# Antibody Fv design review: putative zinc ribbon domain-containing protein from Bacilli

Target sequence: MAKTPQCQSCGMPMNKPEEFGTEKDGTRSEKFCLKCYENGEWTNPDATFDEFYEISLKGFQESDMSKVGKFFLNKMYTKKFLKKLERWR

Starting Fv, with heavy chain (HC) and light chain (LC) each numbered sequentially: VH: EVQLVESGGGLVKPGGSLRLSCAASGFTFSEAYMHWVRQTPEKRLEWVATINRDGDEKYFPDSVKGRFTISRDNAKNSLYLQMNSLRAEDTAVYYCARDGPSSDEDPYFVIDVWGQGTTVTVSS VL: DIVMTQTPLSLSVTPGQPASISCKSSQRLSRIIGFTLLNWYLQKPGQSPQLLIYYASRRASGVPDRFSGSGSGTDFTLKISRVEAEDVGVYYCMQHRRKLSTFGGGTKVEIK

In silico complex, binder last:
Amino acid sequence: MAKTPQCQSCGMPMNKPEEFGTEKDGTRSEKFCLKCYENGEWTNPDATFDEFYEISLKGFQESDMSKVGKFFLNKMYTKKFLKKLERWR
Amino acid sequence: EVQLVESGGGLVKPGGSLRLSCAASGFTFSEAYMHWVRQTPEKRLEWVATINRDGDEKYFPDSVKGRFTISRDNAKNSLYLQMNSLRAEDTAVYYCARDGPSSDEDPYFVIDVWGQGTTVTVSS
Amino acid sequence: DIVMTQTPLSLSVTPGQPASISCKSSQRLSRIIGFTLLNWYLQKPGQSPQLLIYYASRRASGVPDRFSGSGSGTDFTLKISRVEAEDVGVYYCMQHRRKLSTFGGGTKVEIK
């Protein structure tokens, strides 16, 4: 089975077609989610890496994720992880 | 209680220099991003500088870039703004400001605490 | 550069009545995983600014629920459901980024 693609900006899985971002021509991005990428552009073009990381982590911590999920998020959603993604290399 | 206390303001002639200080207490200073924001006599607010936790990333608007620098001493819980080549338009109240978090419930990348301000007047 | 335009410039309100303040940006504001980086501040007479609303719609700790923020894209609104005497001051919106932050020009709120 193919693994669920991860957004190459924020790292979150894209399970449904509507979770993918859009290119300039309106087609779905293959790499980036709708919250990070619209019309071929970043929703946050001026964000620094640290800014993006900190707000993303906080935002995911505040989601309806289970306590177990949040525990793993805190352990695994690191700067090292995010810097491996295509946007932040 | 979180406190930010600015000092070092005063009257300076155009072309002069001034160094502002901010003493921080009531939170873990080394974990916070810090900012300087100024308020002009017309009551406009203008962002002036940002520094990250370690002091190795600093950001400025074009209006002060190359003239101002920001620094911090985490051992002394202190933030600094060095202002050079001062101009009349730099006249303002200068605020030291903290970018969260102060607690688990505070958001990141939000200026949440401001000092009392220190007044800088640039005049002949 | 992003210009933040506030309207009205001043507002005089009877105590207990609602107030509404508009903030418009010259461009769509930055969003990080759906969070719009727009804040609202109140500066009471003789005081430093204090945070009211962050991420466009979330109330800061200790802020009464009569304050609410809304909006997206370029159009944002701060509402006060029932203005009280302690709400007097100048309200500022701000788009905040570590590389570029700009404030609106302010809206003065007074009691009639």

All structures and binding effects are computed rather than measured, and may be mistaken.

## CDR-L1 and the target's helical face

Carrying HC R53H + LC I32T + LC F35N, the binder is predicted to bind far worse than the starting design. At the start, HC R53 forms a salt bridge with target E54, LC I32 nestles among target N44, E51, F52 and I55, and LC F35 covers target G59. The mutant cannot be placed reliably. Losing a charge and two hydrophobic side chains is a plausible cause, though their shares are unknown.

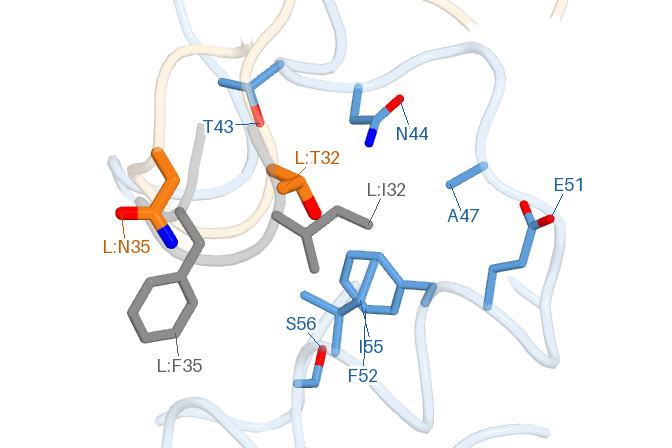
LC I32T + LC F35N near target N44, F52 and I55, with old side chains gray, new ones orange and target residues blue. Dashes in these pictures mark polar contacts in a single prediction; the text counts only contacts that most of the models share.

The LC I32Y + LC R98H + LC K99Y mutant is expected to associate less readily than the current lead, still the starting design. LC R98 normally touches target E51 and pairs with E54, while LC K99 rests against target T48. The new arrangement is uncertain, but tyrosine may crowd the LC I32 site, and giving up positive charge may suit this acidic surface poorly.

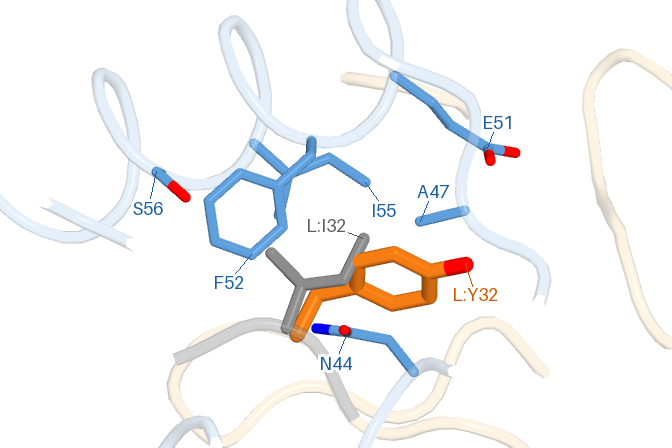
LC I32Y among target N44, E51, F52 and I55.

## Charged residues of CDR-H2 and CDR-L2

According to the prediction, HC E57T makes the binder worse at holding the target. HC E57 has no persistent target contact in the current lead, and the mutant has no dependable binding geometry, so contacts do not explain the loss.

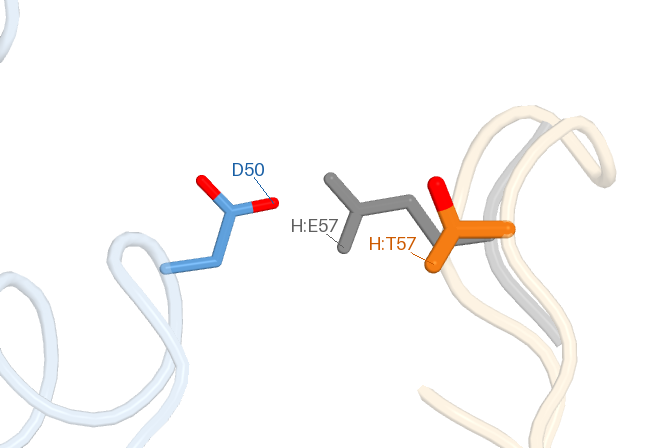
HC E57T near target D50, overlaid on the earlier design's pose.

The predicted effect of LC R58V on affinity is detrimental. LC R58 forms a salt bridge with target E62, which a short, uncharged valine cannot replace. Although the mutant's placement is unresolved, this single mutation suggests that the charge pair matters.

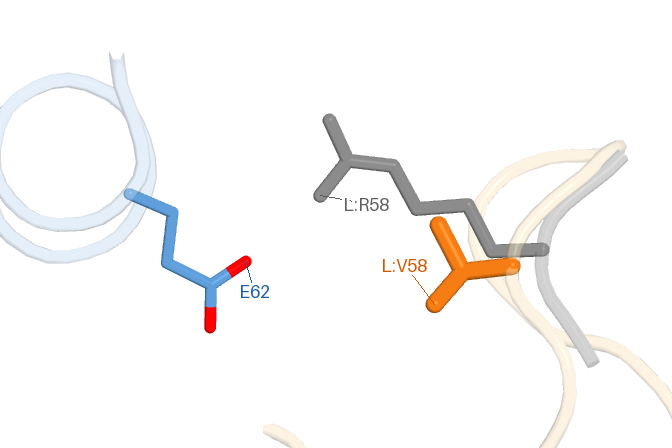
LC R58V beside target E62.

## CDR-H3 and the target's helical face

With HC Y59F + HC Y108F + LC I32V, the binder is computed to bind worse than the current lead. Beforehand, HC Y59 has no stable contact and HC Y108 lies against target K58. The mutations remove only two hydroxyls and one carbon, yet leave no trustworthy model of the complex. Valine may underfill the LC I32 site, but either hydroxyl could also matter.

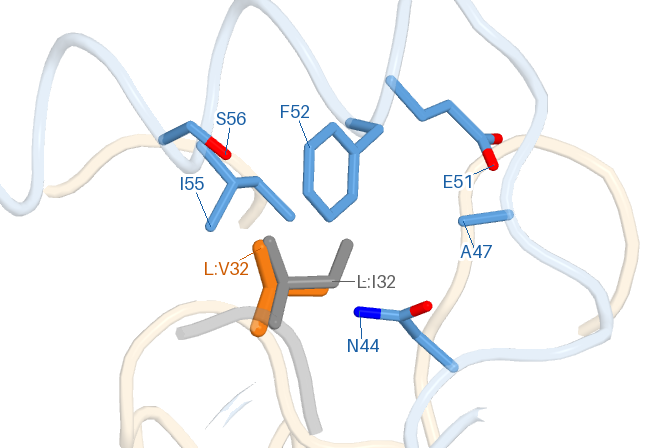
LC I32V with target N44, E51, F52 and I55.

The HC F109N mutant is predicted to associate far more readily than the starting design, and becomes the current lead. Both side chains sit against target E51 and I55, so a change of partners does not explain the gain. A compact, polar amide may be a better neighbor for the E51 carboxylate than a bulky ring that shields it from water.

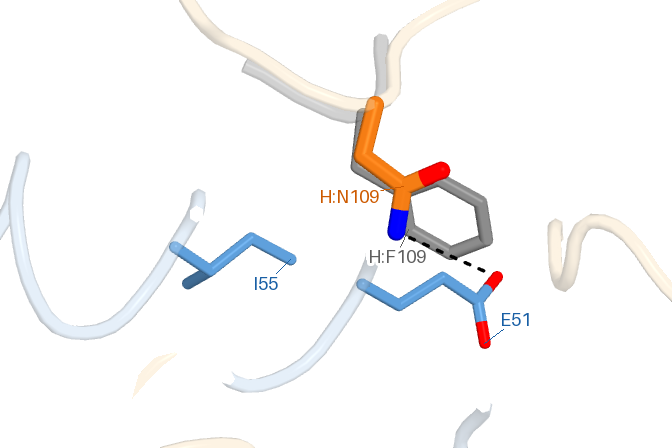
HC F109N against target E51 and I55.

## The CDR-L1 and CDR-L3 surface

In the prediction, HC Y59D + LC R31L + LC L37T makes the binder far worse at holding the target. Leucine at LC 31 preserves the backbone hydrogen bonds with target T43 and N44, but loses the salt bridge to E38 and the packing against T43. LC T37 only grazes target I55, where leucine sat snugly, and HC 59 loses its faint contact with target T48.

Elsewhere, LC I32 shifts from target E51 to A47, and LC R97 gains a salt bridge to target E51 and a hydrogen bond to the D46 backbone. These additions apparently fail to offset the losses.

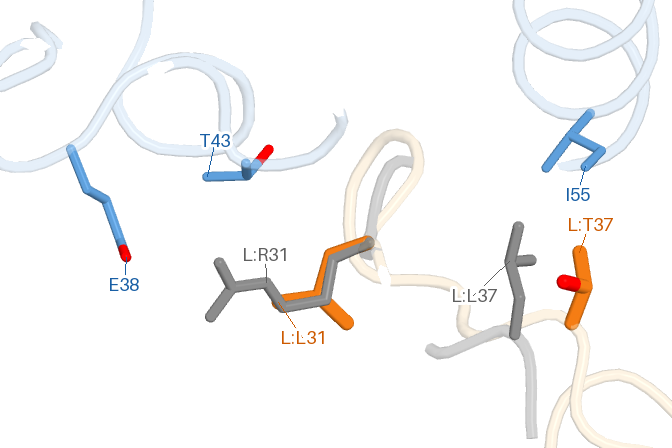
LC R31L + LC L37T with target E38, T43 and I55.

The expected effect of LC S30G + LC F35I + LC R97H on affinity is beneficial, and all three join HC F109N in the current lead. LC H97 gives up arginine's salt bridge to target D46 but stays against it, while adding packing and a hydrogen bond to E51. LC I35 keeps target I55 and exchanges G59 for K58. LC G30 loses target N44 and just brushes T43.

Nearby, LC I32, I33 and Y55 gain contacts with target S56, K35 and I55, respectively. HC D104 loses its backbone hydrogen bond to target K58, and LC R98 its packing against target E51. A better overall LC fit could explain the gain, but no mutation is isolated.

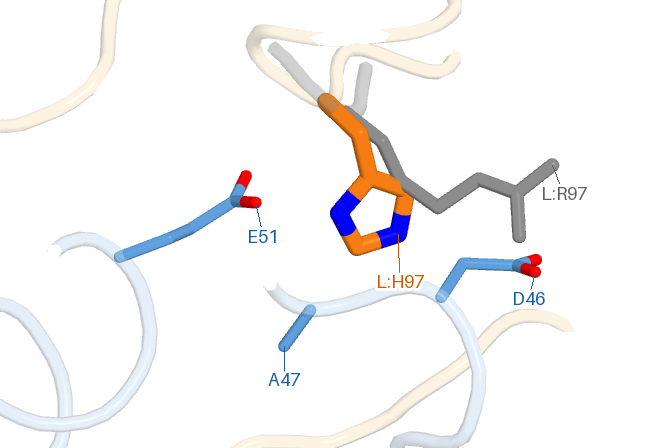
LC R97H beside target D46, A47 and E51.

Carrying HC Y108N + LC I33L + LC H97E, the binder is modelled as binding worse than the current lead. LC E97 loses the hydrogen bond to target E51. It reaches target N44 and bonds to the A47 backbone, but brings a negative charge close to D46, where repulsion is likely. LC L33 retains target C10, S56 and F60 but loses K35 and G59, and HC 108 moves from target E54 to K58. LC I32 and Y55 also shed contacts, so looser packing may contribute.

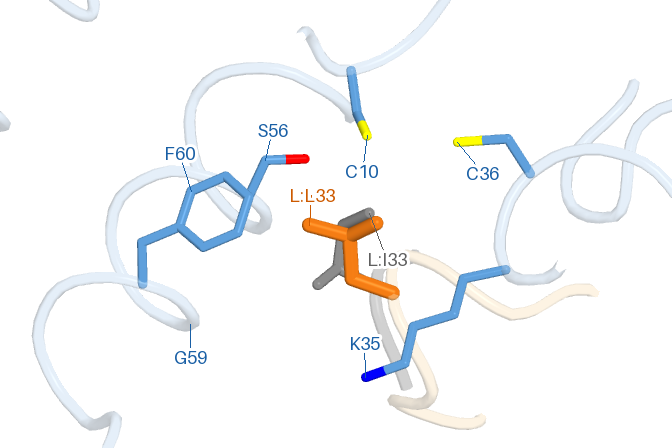
LC I33L among target C10, K35, S56, G59 and F60.

The HC N109K + LC I33F + LC I35E mutant is expected to associate far less readily than the current lead, in which HC N109 now hydrogen-bonds to target E51. No reliable complex emerges. Lysine may be too long to replace that amide, phenylalanine may crowd the LC I33 site, and glutamate would put a charge beside hydrophobic target I55.

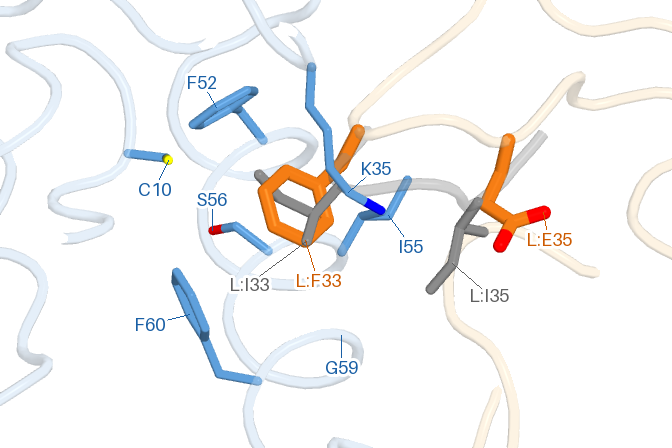
LC I33F + LC I35E near target C10, I55, G59 and F60.

## Loop positions near target K58 and N44

According to the prediction, HC D106P leaves the binder about as good at holding the target, and the current lead stays unchanged. Aspartate and proline each only skim target K58, consistent with a peripheral position.

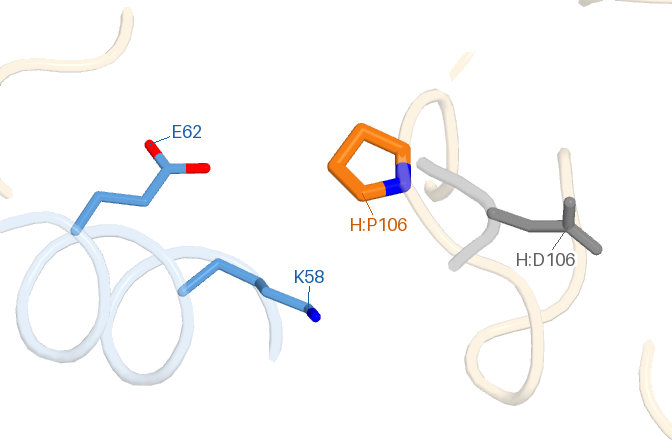
HC D106P near target K58 and E62.

For HC D106P + LC L29V + LC G30S, the computed effect on affinity is beneficial, and this mutant becomes the current lead. Serine returns to LC 30 and restores packing against target N44, while LC V29 gains a light touch on target T43. HC P106 has no lasting contact, but neighboring HC P107 now meets target K58. LC I32 loses target E51, and LC Y55 loses target I55. Since HC D106P alone is about neutral, the gain probably involves the LC pair, with or without help from the proline.

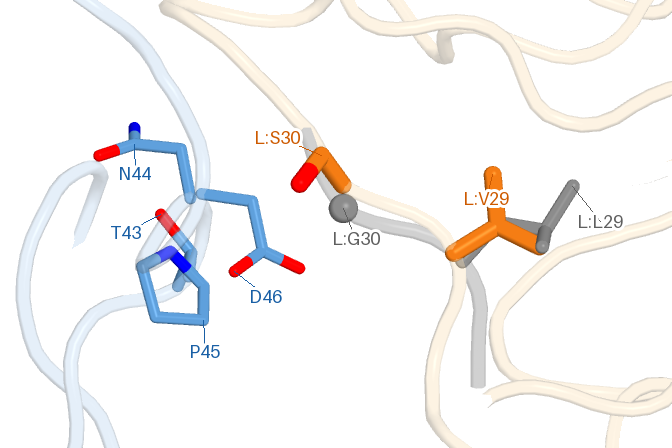
LC L29V + LC G30S along target T43, N44, P45 and D46.

## Side chains around target I55 and F60

With HC Y108F + HC N109F + LC I33F, the binder is predicted to bind far worse than the current lead. In that lead, HC Y108 leans on target E54, HC N109 bonds to target E51, and LC I33 fits among target C10, K35, S56, G59 and F60. The mutant's contacts are uncertain. Reversing the favorable HC F109N is a likely contributor, and extra bulk at LC 33 may add to it.

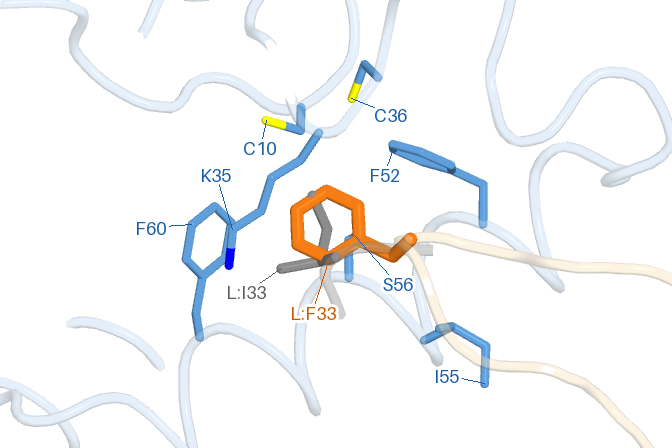
LC I33F with target C10, K35, S56 and F60.

The HC Y59G + HC S103E + LC I32Y mutant is computed to associate far less readily than the current lead. Before mutation, HC Y59 grazes target T48, HC S103 has a backbone hydrogen bond to target K58, and LC I32 contacts target N44, F52, I55 and S56. Without a credible bound structure, crowding by LC Y32 cannot be separated from the added charge or flexibility in the HC.

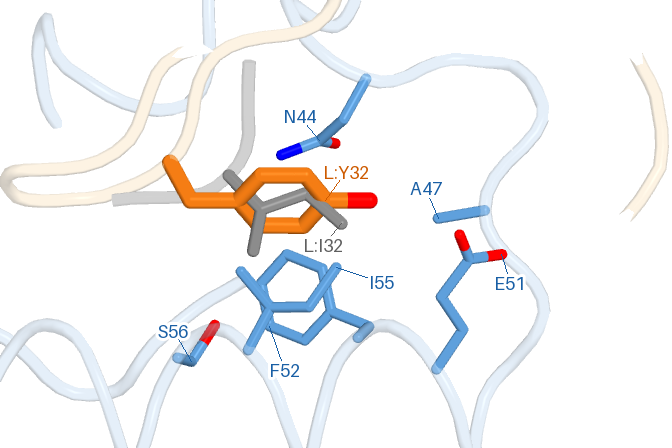
LC I32Y beside target N44, F52, I55 and S56.

According to the prediction, HC N109G + LC I32E + LC I33M makes the binder far worse than the current lead at holding the target. Its placement is unresolved. Glycine removes the amide that bonds to target E51, glutamate may bury a charge near target F52 and I55, and flexible methionine may fit against target F60 less well than isoleucine.

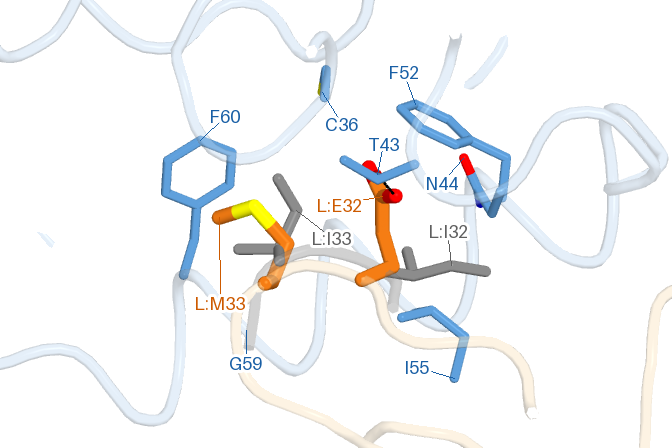
LC I32E + LC I33M near target N44, F52, I55 and F60.

## The interface as a whole

The best design carries HC D106P + HC F109N + LC L29V + LC F35I + LC R97H. It is predicted to bind far better than the start, with a confidently modelled interface.

Its sequence: VH: EVQLVESGGGLVKPGGSLRLSCAASGFTFSEAYMHWVRQTPEKRLEWVATINRDGDEKYFPDSVKGRFTISRDNAKNSLYLQMNSLRAEDTAVYYCARDGPSSDEPPYNVIDVWGQGTTVTVSS VL: DIVMTQTPLSLSVTPGQPASISCKSSQRVSRIIGITLLNWYLQKPGQSPQLLIYYASRRASGVPDRFSGSGSGTDFTLKISRVEAEDVGVYYCMQHHRKLSTFGGGTKVEIK

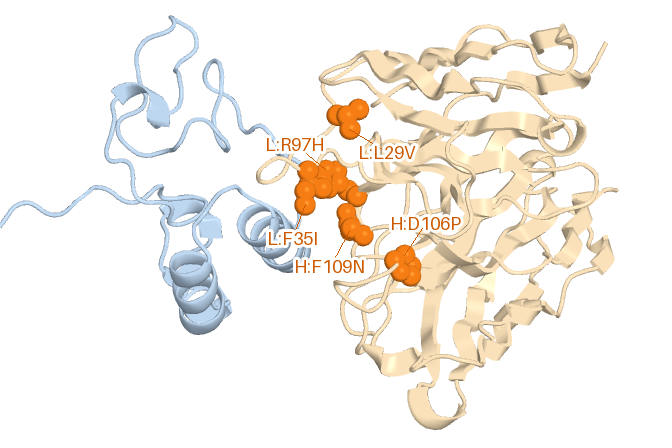
The final complex, with the target pale blue, the binder pale orange and side chains that differ from the start as orange spheres.

The predictions favor branched hydrophobic side chains in CDR-L1: LC I32 against target F52 and I55, LC I33 against target C10 and F60, and LC I35 against target I55, K58 and G59. Every mutant replacing LC I32 or I33 fares worse, although always alongside other mutations.

Beside target E51, they favor polar hydrogen-bonding partners. Asparagine at HC 109 has the clearest support, while histidine at LC 97 is supported only as part of a group. Along target T43 and N44, the preferred design uses LC S30 for packing and LC R31 for backbone hydrogen bonds.

Around this center, they favor arginines facing acidic residues: LC R28 and R31 at target E38, HC R53 and LC R98 at target E54, and LC R58 at target E62, the only pairing tested alone.

They disfavor phenylalanine at HC 109 and the loss of LC R58. More tentatively, they argue against removing the other tested arginines, resizing LC 32 or 33, and placing glutamate at LC 32, 35 or 97. HC E57 lies near the like charge of target D50 in the final model, yet threonine there lowers the starting design's predicted affinity, so removing that charge is no assured improvement.